Researcher: The target is an AlpA family phage regulatory protein from Phyllobacteriaceae: MSIYHFLQTCQPRKEIKLEKAANDNEPTLVSLNDACRMTSMSRTMLNRYRAEGRFPIAVELGDRRVAFVRSEVMAWIRTKVQARAAA

The starting design is a 63-residue minibinder: SIDAFIEYLWENHGAELERKGVDDEVDMAYIRGDYRRIYRILARYLSGPDAVLERLRLVLAAQ

The predicted pose of the binder on its target:
Amino acid sequence: MSIYHFLQTCQPRKEIKLEKAANDNEPTLVSLNDACRMTSMSRTMLNRYRAEGRFPIAVELGDRRVAFVRSEVMAWIRTKVQARAAA
Amino acid sequence: SIDAFIEYLWENHGAELERKGVDDEVDMAYIRGDYRRIYRILARYLSGPDAVLERLRLVLAAQ
């Protein structure tokens, strides 16, 4: 796609108007509770991973609210699955 | 220990903290090691927080 789309996704949090593709069945952002369910991790364990830099960085949504990019959480899960196969 | 307190907190009061909209703020305070901020959040937002605050106070004094 165009350089315009690249700059929009890498810099300011402006709208991505040409994005038709977001699948309405799956949210782009997930809450911490959703991340816990997706990973089968307890909240305390997930937060320790976050503190150690071992989990995708949260997106700040506004005052005191955060979310995670769903695709980043899924990629993180995939890395863990692949590490099992390498062992 | 603080980690045991945090597990207790989420098991016993997590639903209320979520309803009050401060669950992410508690998580961030835990991640940063800002336990005084956790105390302030609990004091302000939990219904009937005295027992929980005393428990946290004792954990922090043991550090």
């Amino acid at each position: 796609m165009s350089i315009y789309h690249f700059l929009q996704t890498c810099q300011p949090r402006k709208e991505i108007k040409l994005e038709k593709a977001a699948n309405d069945n799956e949210p782009t952002l997930v809450s911490l509770n959703d991340a816990c369910r997706m990973t089968s991790m307890s909240r305390t364990m997930l937060n320790r991973y976050r503190a150690e830099g071992r989990f995708p960085i949260a997106v700040e949504l506004g005052d005191r609210r955060v979310a995670f990019v769903r695709s980043e959480v899924m990629a993180w899960i995939r890395t863990k699955v692949q590490a099992r196969a390498a062992a | 220990s603080i980690d045991a307190f945090i597990e207790y907190l989420w098991e016993n009061h997590g639903a209320e903290l979520e309803r009050k909209g401060v669950d992410d703020e508690v998580d961030m305070a835990y991640i940063r090691g800002d336990y005084r901020r956790i105390y302030r959040i609990l004091a302000r937002y939990l219904s009937g927080p005295d027992a929980v605050l005393e428990r946290l106070r004792l954990v922090l004094a043991a550090q």

How does it sit?

Modeller: All structures and binding effects here are computed rather than measured. The binder's first helix lays Asp3, Glu7, Trp10 and Glu18 along the target's Arg48, Thr44, Arg43 and Asn33. On its second helix, Asp23, Asp24, Glu25 and Asp27 form salt bridges among the target's Arg43, Arg64 and Arg65, while Tyr30 and Ile31 rest against target Asn47.

Researcher: Binder Met28 only grazes target Arg50. With M28W, does the binder hold on any differently?

Modeller: Yes, it is predicted to lose some hold. No reliable pose emerges, so I can only infer that the bulky indole fits poorly at this edge.

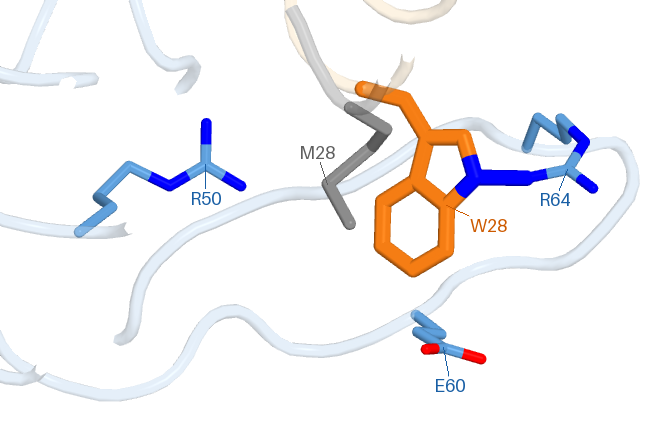
M28W is shown with target Arg50, Glu60 and Arg64, with the old side chain gray, the new one orange and target residues blue. In every panel, a dashed line is a polar contact in that particular model; the discussion ignores those that don't recur across predictions.

Researcher: Binder Asp3 pairs with target Arg48, while Glu7 and Trp10 lie against target Thr44 and Arg43. What does D3K/E7N/W10D do to engagement?

Modeller: Predicted engagement is weaker, and the placement is uncertain. Putting lysine near an arginine or removing the aromatic ring could hurt, but the effects can't be separated.

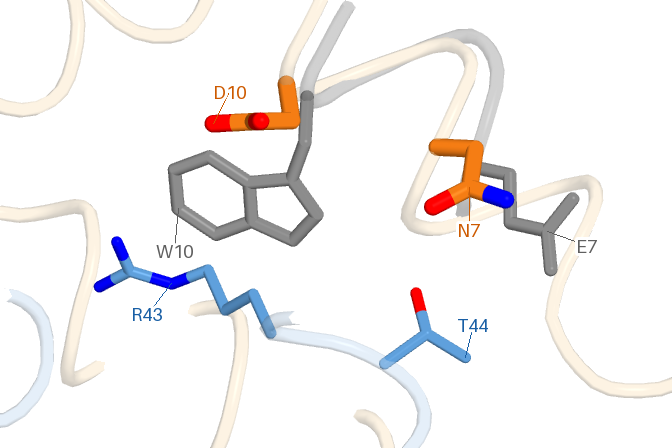
E7N and W10D are overlaid on the earlier pose, beside target Arg43 and Thr44.

Researcher: Binder Asp24 bridges to target Arg65, nestles against it and Val66, and hydrogen-bonds to the Val66 backbone. Does D24L make it stick better?

Modeller: No, predicted binding is far worse, with no dependable pose. Leucine's side chain offers neither charge nor hydrogen bonding, and apparently nothing to compensate.

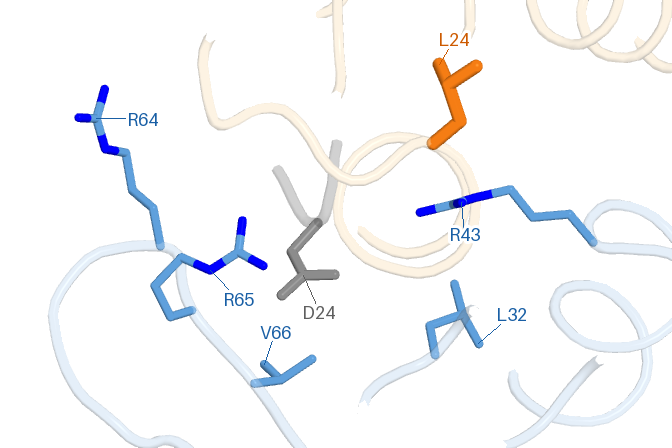
D24L is overlaid on the earlier pose, among target Leu32, Arg43, Arg64, Arg65 and Val66.

Researcher: Binder Ile6 and Met28 brush target Thr44 and Arg50, and Glu25 pairs with target Arg64. Does I6M/E25D/M28L make a weaker binder?

Modeller: No, a far stronger one by prediction, and it becomes the baseline. Met6 settles against Thr44, Asp25 keeps the salt bridge, and Leu28 remains marginal. Binder Asp24 also gains a bridge to target Arg43. Flexible methionine may fit better, or the shorter acid may pair with less loss of freedom, but no mutation earns sole credit.

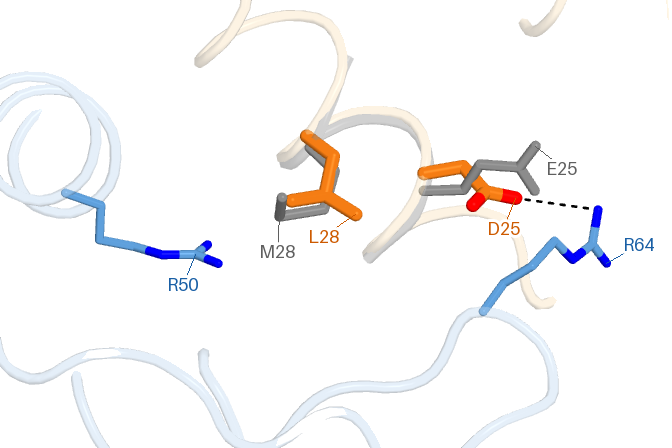
E25D and M28L appear with target Arg50 and Arg64.

Researcher: Binder Glu7 now hydrogen-bonds to target Ser42 and touches Thr44, and binder Tyr30 leans on target Asn47. What is expected of E7D/Y30W?

Modeller: Binding is likely impaired relative to the baseline. Asp7 hydrogen-bonds to Thr44 instead, and Trp30 reaches target Arg48 as well as Asn47. Those contacts don't readily explain the decline.

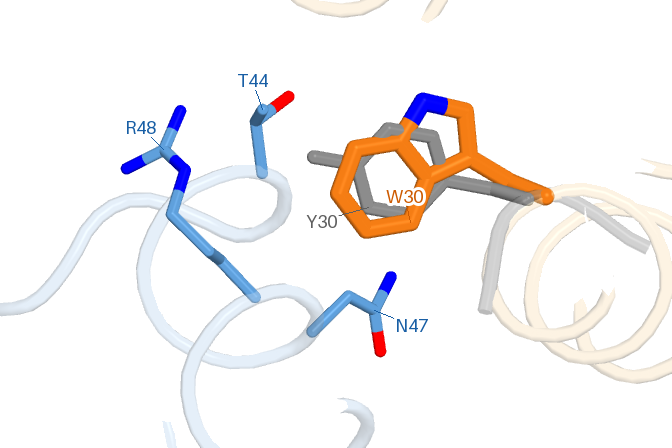
Y30W appears with target Thr44, Asn47 and Arg48.

Researcher: Binder Trp10 covers target Arg43, Asp23 pairs with target Arg43 and Arg65, and Ile31 sits against target Asn47, Arg50 and Ala51. Does W10D/D23Y/I31R change the hold?

Modeller: Yes, the modelled hold is far weaker, with no trustworthy pose. Lost aromatic packing, a lost acid and an arginine facing Arg50 are all plausible causes.

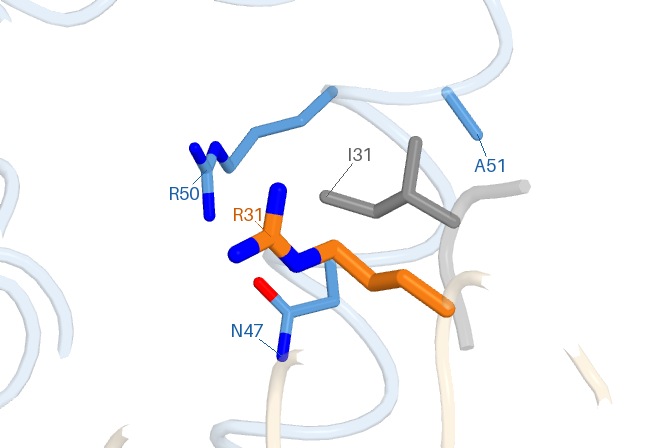
I31R appears with target Asn47, Arg50 and Ala51.

Researcher: Binder Asp27 bridges to the target's Arg43, hydrogen-bonds to its Asn47 and touches its Leu32. What follows for engagement with D27P?

Modeller: Far weaker engagement is predicted, and the placement is unresolved. Proline removes the carboxylate and a backbone amide hydrogen, so it probably costs the polar contacts and distorts the helix too.

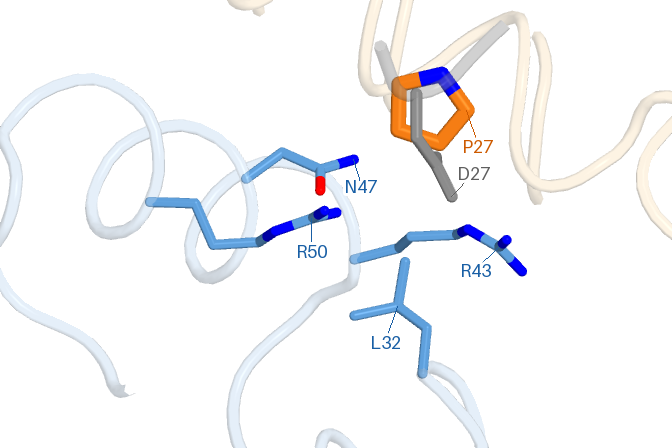
D27P is overlaid on the earlier pose, near target Leu32, Arg43, Asn47 and Arg50.

Researcher: Binder Glu7 meets target Ser42 and Thr44, while Asp24 engages target Arg43, Arg65 and Val66. Does E7D/D24Y stick better?

Modeller: Yes, predicted binding improves, making this the baseline. Asp7 hydrogen-bonds to Ser42 and Thr44, and Tyr24 trades salt bridges for packing across target Arg64, Arg65 and Val66. The binder's Gly21 backbone now bonds to Arg64 and its Tyr30 reaches Thr44, though its Asp27 leaves target Leu32. A flat ring may suit the long arginine side chains.

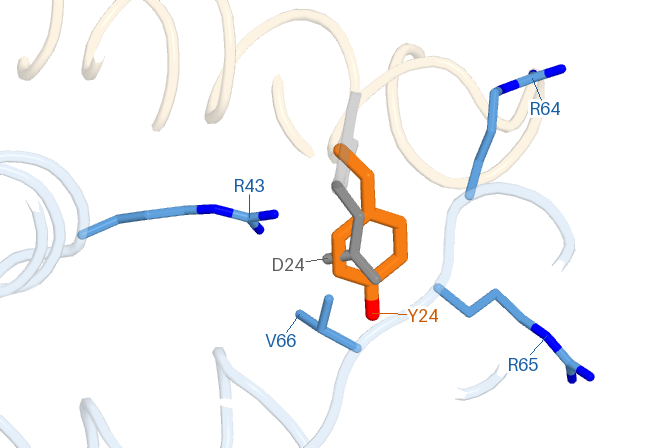
D24Y appears with target Arg43, Arg64, Arg65 and Val66.

Researcher: Binder Ser47 lies in a loop without lasting target contact. Does S47E weaken binding?

Modeller: No, it is predicted to strengthen it, and joins the baseline. Glu47 makes no lasting contact either, so the contacts offer no explanation. Long-range attraction to the arginine-rich face is one possibility.

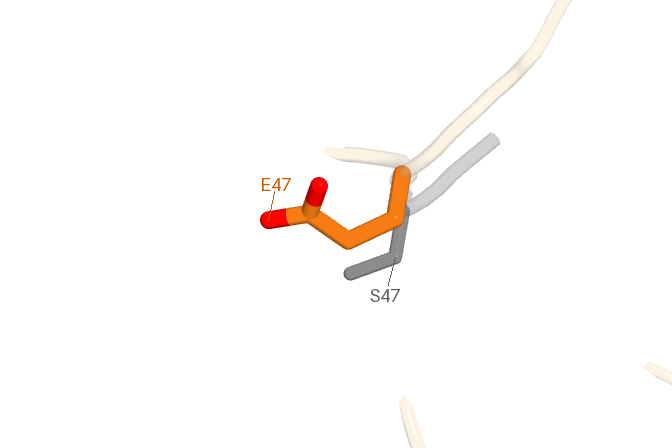
S47E is shown with no target residue near enough to draw.

Researcher: Binder Asp3 touches target Thr44 and pairs with Arg48, while the binder's loop residue Gly48 has no steady partner. What is the outlook for D3P/G48N?

Modeller: Binding is expected to fall below the baseline. Pro3 only skims Thr44, Asn48 finds no partner, and binder Tyr30 loses its contact with target Arg48. The missing salt bridge is a reasonable suspect, though the loop change could contribute.

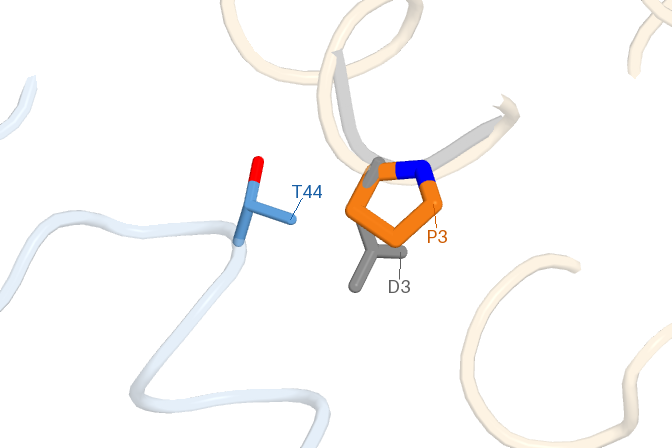
D3P appears beside target Thr44, with the old binder overlaid on the new pose.

Researcher: With binder Asp3 bridging to target Arg48 and Asp23 to target Arg43, does D3E/D23L hold on differently?

Modeller: Yes, it loses much of its predicted hold. Glu3 touches target Thr44 but misses Arg48, and Leu23 hardly reaches Arg43. Binder Glu18 also lets go of target Asn33 and Arg43, and binder Asp7 of target Ser42. This suggests an interdependent polar network, where reach may matter alongside charge.

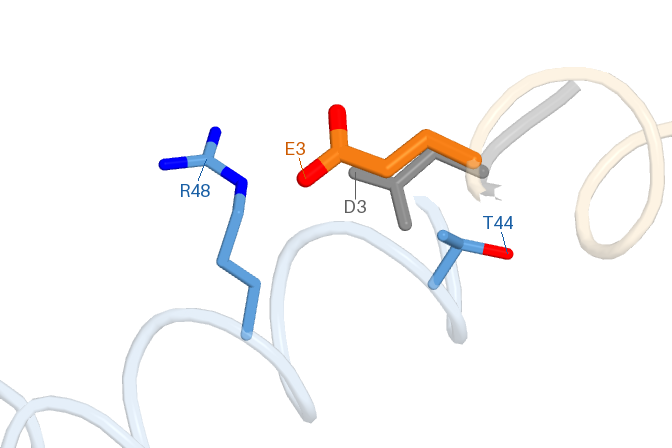
D3E appears with target Thr44 and Arg48.

Researcher: Binder Ile31 rests on target Asn47, Arg50 and Ala51, and Leu60, in the binder's fourth helix, is off the interface. How does I31V/L60E affect engagement?

Modeller: It is predicted to weaken. Val31 keeps the same neighbours and Glu60 gains none, so the cause is unclear. Valine may fill the space less well, or glutamate may unsettle the binder's fold.

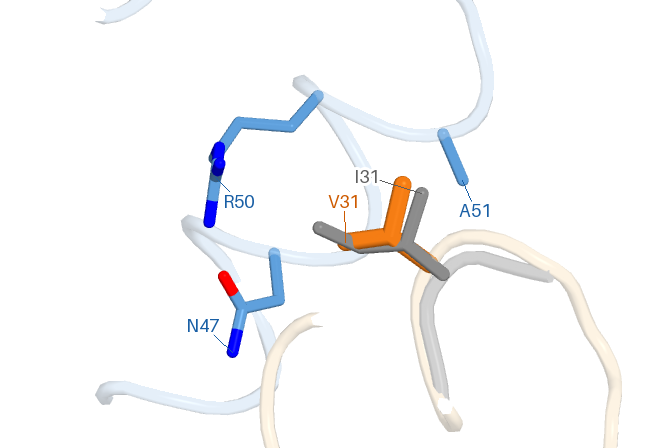
I31V appears with target Asn47, Arg50 and Ala51.

Researcher: Binder Tyr24 covers target Arg64 through Val66 and, in this baseline, hydrogen-bonds to target Glu60. Binder Leu28 has no steady contact. Does Y24N/L28E stick better?

Modeller: No, predicted binding stays roughly where it was, and the baseline stands. Asn24 hydrogen-bonds to target Arg65 and the Val66 backbone, and Glu28 bridges to target Arg50. Elsewhere the binder's Asp27 regains target Leu32, while its Asp7, Gly21 and Tyr30 shed contacts. Gains and losses may cancel.

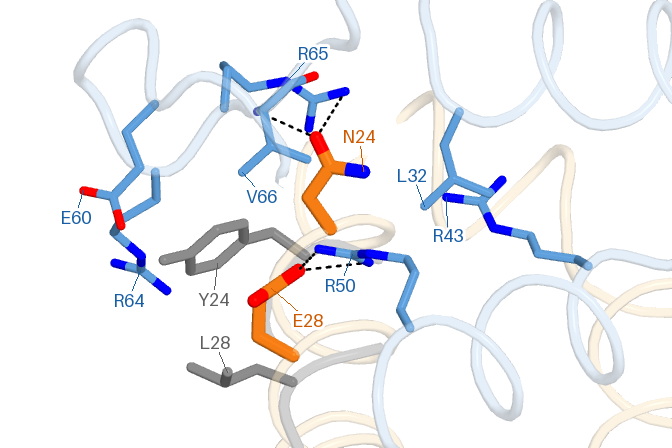
Y24N/L28E appears with target residues including Arg50, Glu60, Arg64, Arg65 and Val66.

Researcher: Y24D alone takes that ring away from target Glu60 and Arg64 through Val66. Is the binder weaker?

Modeller: Yes, far weaker in the prediction. Asp24 recovers its bridges to target Arg43 and Arg65 and its bond to the Val66 backbone, but binder Asp7 loses target Ser42 and Gly21 loses target Arg64. This isolates tyrosine's advantage over aspartate. Since leucine fares badly, I infer that the benefit involves ring shape or hydrogen bonding beyond simple hydrophobicity.

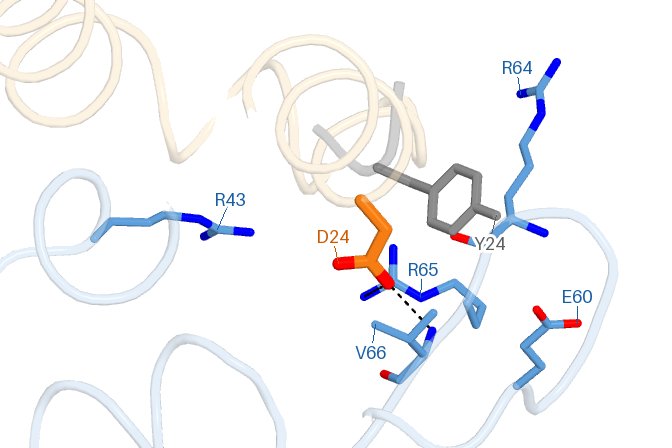
Y24D appears with target Arg43, Glu60, Arg64, Arg65 and Val66.

Researcher: Neither Leu28 nor Pro49 of the binder steadily touches the target. What is expected of L28Q/P49A?

Modeller: Binding is likely comparable to the baseline, which stays. Gln28 just brushes target Arg50, and Ala49, in the fourth helix, remains off the interface, so little seems to be gained or lost.

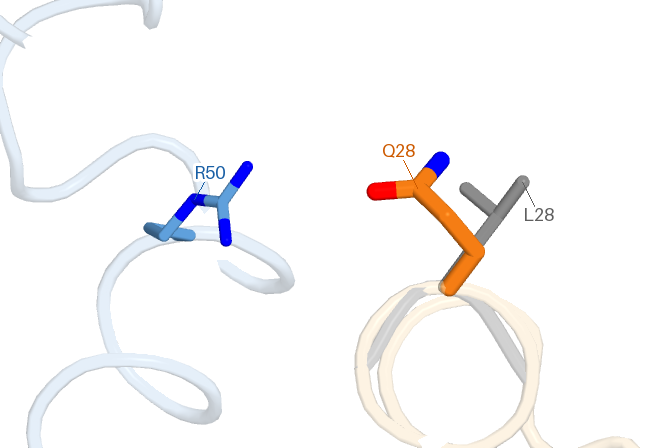
L28Q appears with target Arg50.

Researcher: Binder Asp7 bonds to target Ser42 and Thr44, Asp25 to target Arg64, and Asp27 to target Arg43 and Asn47. Does D7Q/D25E/D27T alter the hold?

Modeller: Yes, the computed hold drops sharply, leaving no reliable pose. Short carboxylates probably suit these sites, though the blame can't be assigned to any one mutation.

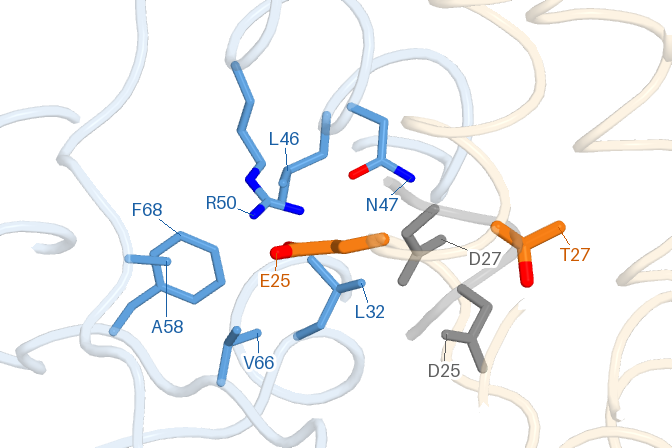
D27T and D25E are overlaid on the earlier pose, with target residues including Leu32, Asn47, Arg50 and Val66.

Researcher: Binder Asp25 forms a salt bridge with target Arg64. What does D25N mean for engagement?

Modeller: Predicted engagement is far weaker. Asn25 keeps no steady contact, and the binder sits differently. The amide is nearly the same size as the acid, which points to the charge as what matters.

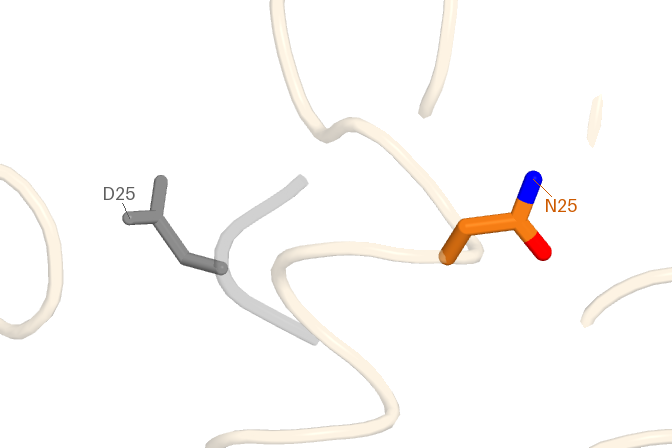
D25N is shown with the old binder overlaid on the new pose and no target residue near enough to draw.

Researcher: Which design comes out best overall?

Modeller: The one carrying I6M/E7D/D24Y/E25D/M28L/S47E, predicted to bind far better than the start, with a confidently modelled interface: SIDAFMDYLWENHGAELERKGVDYDVDLAYIRGDYRRIYRILARYLEGPDAVLERLRLVLAAQ

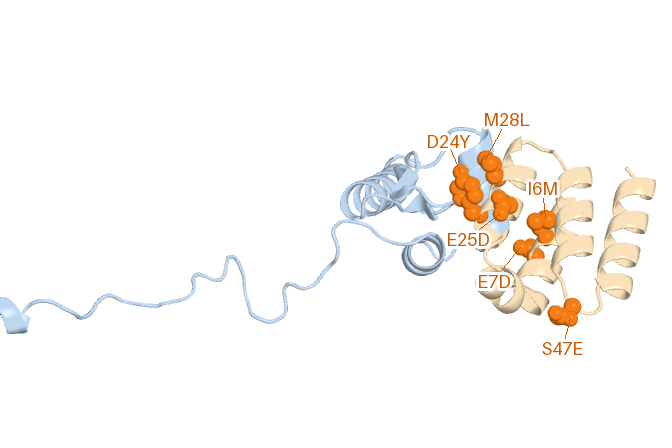
The whole complex shows the target in pale blue and the binder in pale orange, with side chains that differ from the start as orange spheres.

Researcher: What does this target want from a binder?

Modeller: The predictions favor well-placed acids facing its arginines: binder Asp25 at target Arg64, Asp3 at target Arg48, and Glu18, Asp23 and Asp27 around target Arg43. Binder Asp7 adds hydrogen bonds to target Ser42 and Thr44. The case for charge is clearest at position 25.

They also favor packing among those acids, especially binder Tyr24 across target Arg64 through Val66, where it outperforms a salt-bridging aspartate. Binder Met6 on target Thr44, Trp10 on target Arg43, and Tyr30 and Ile31 around target Asn47 complete the surface, although their support comes from combined mutations. Binder position 28 appears to accept leucine, glutamine or glutamate, and glutamate is favored over serine in the loop at 47.

On the binder, the predictions argue against neutralizing Asp25, proline at 27, leucine at 24 and tryptophan at 28, and, less directly, against positive side chains facing the target's arginines.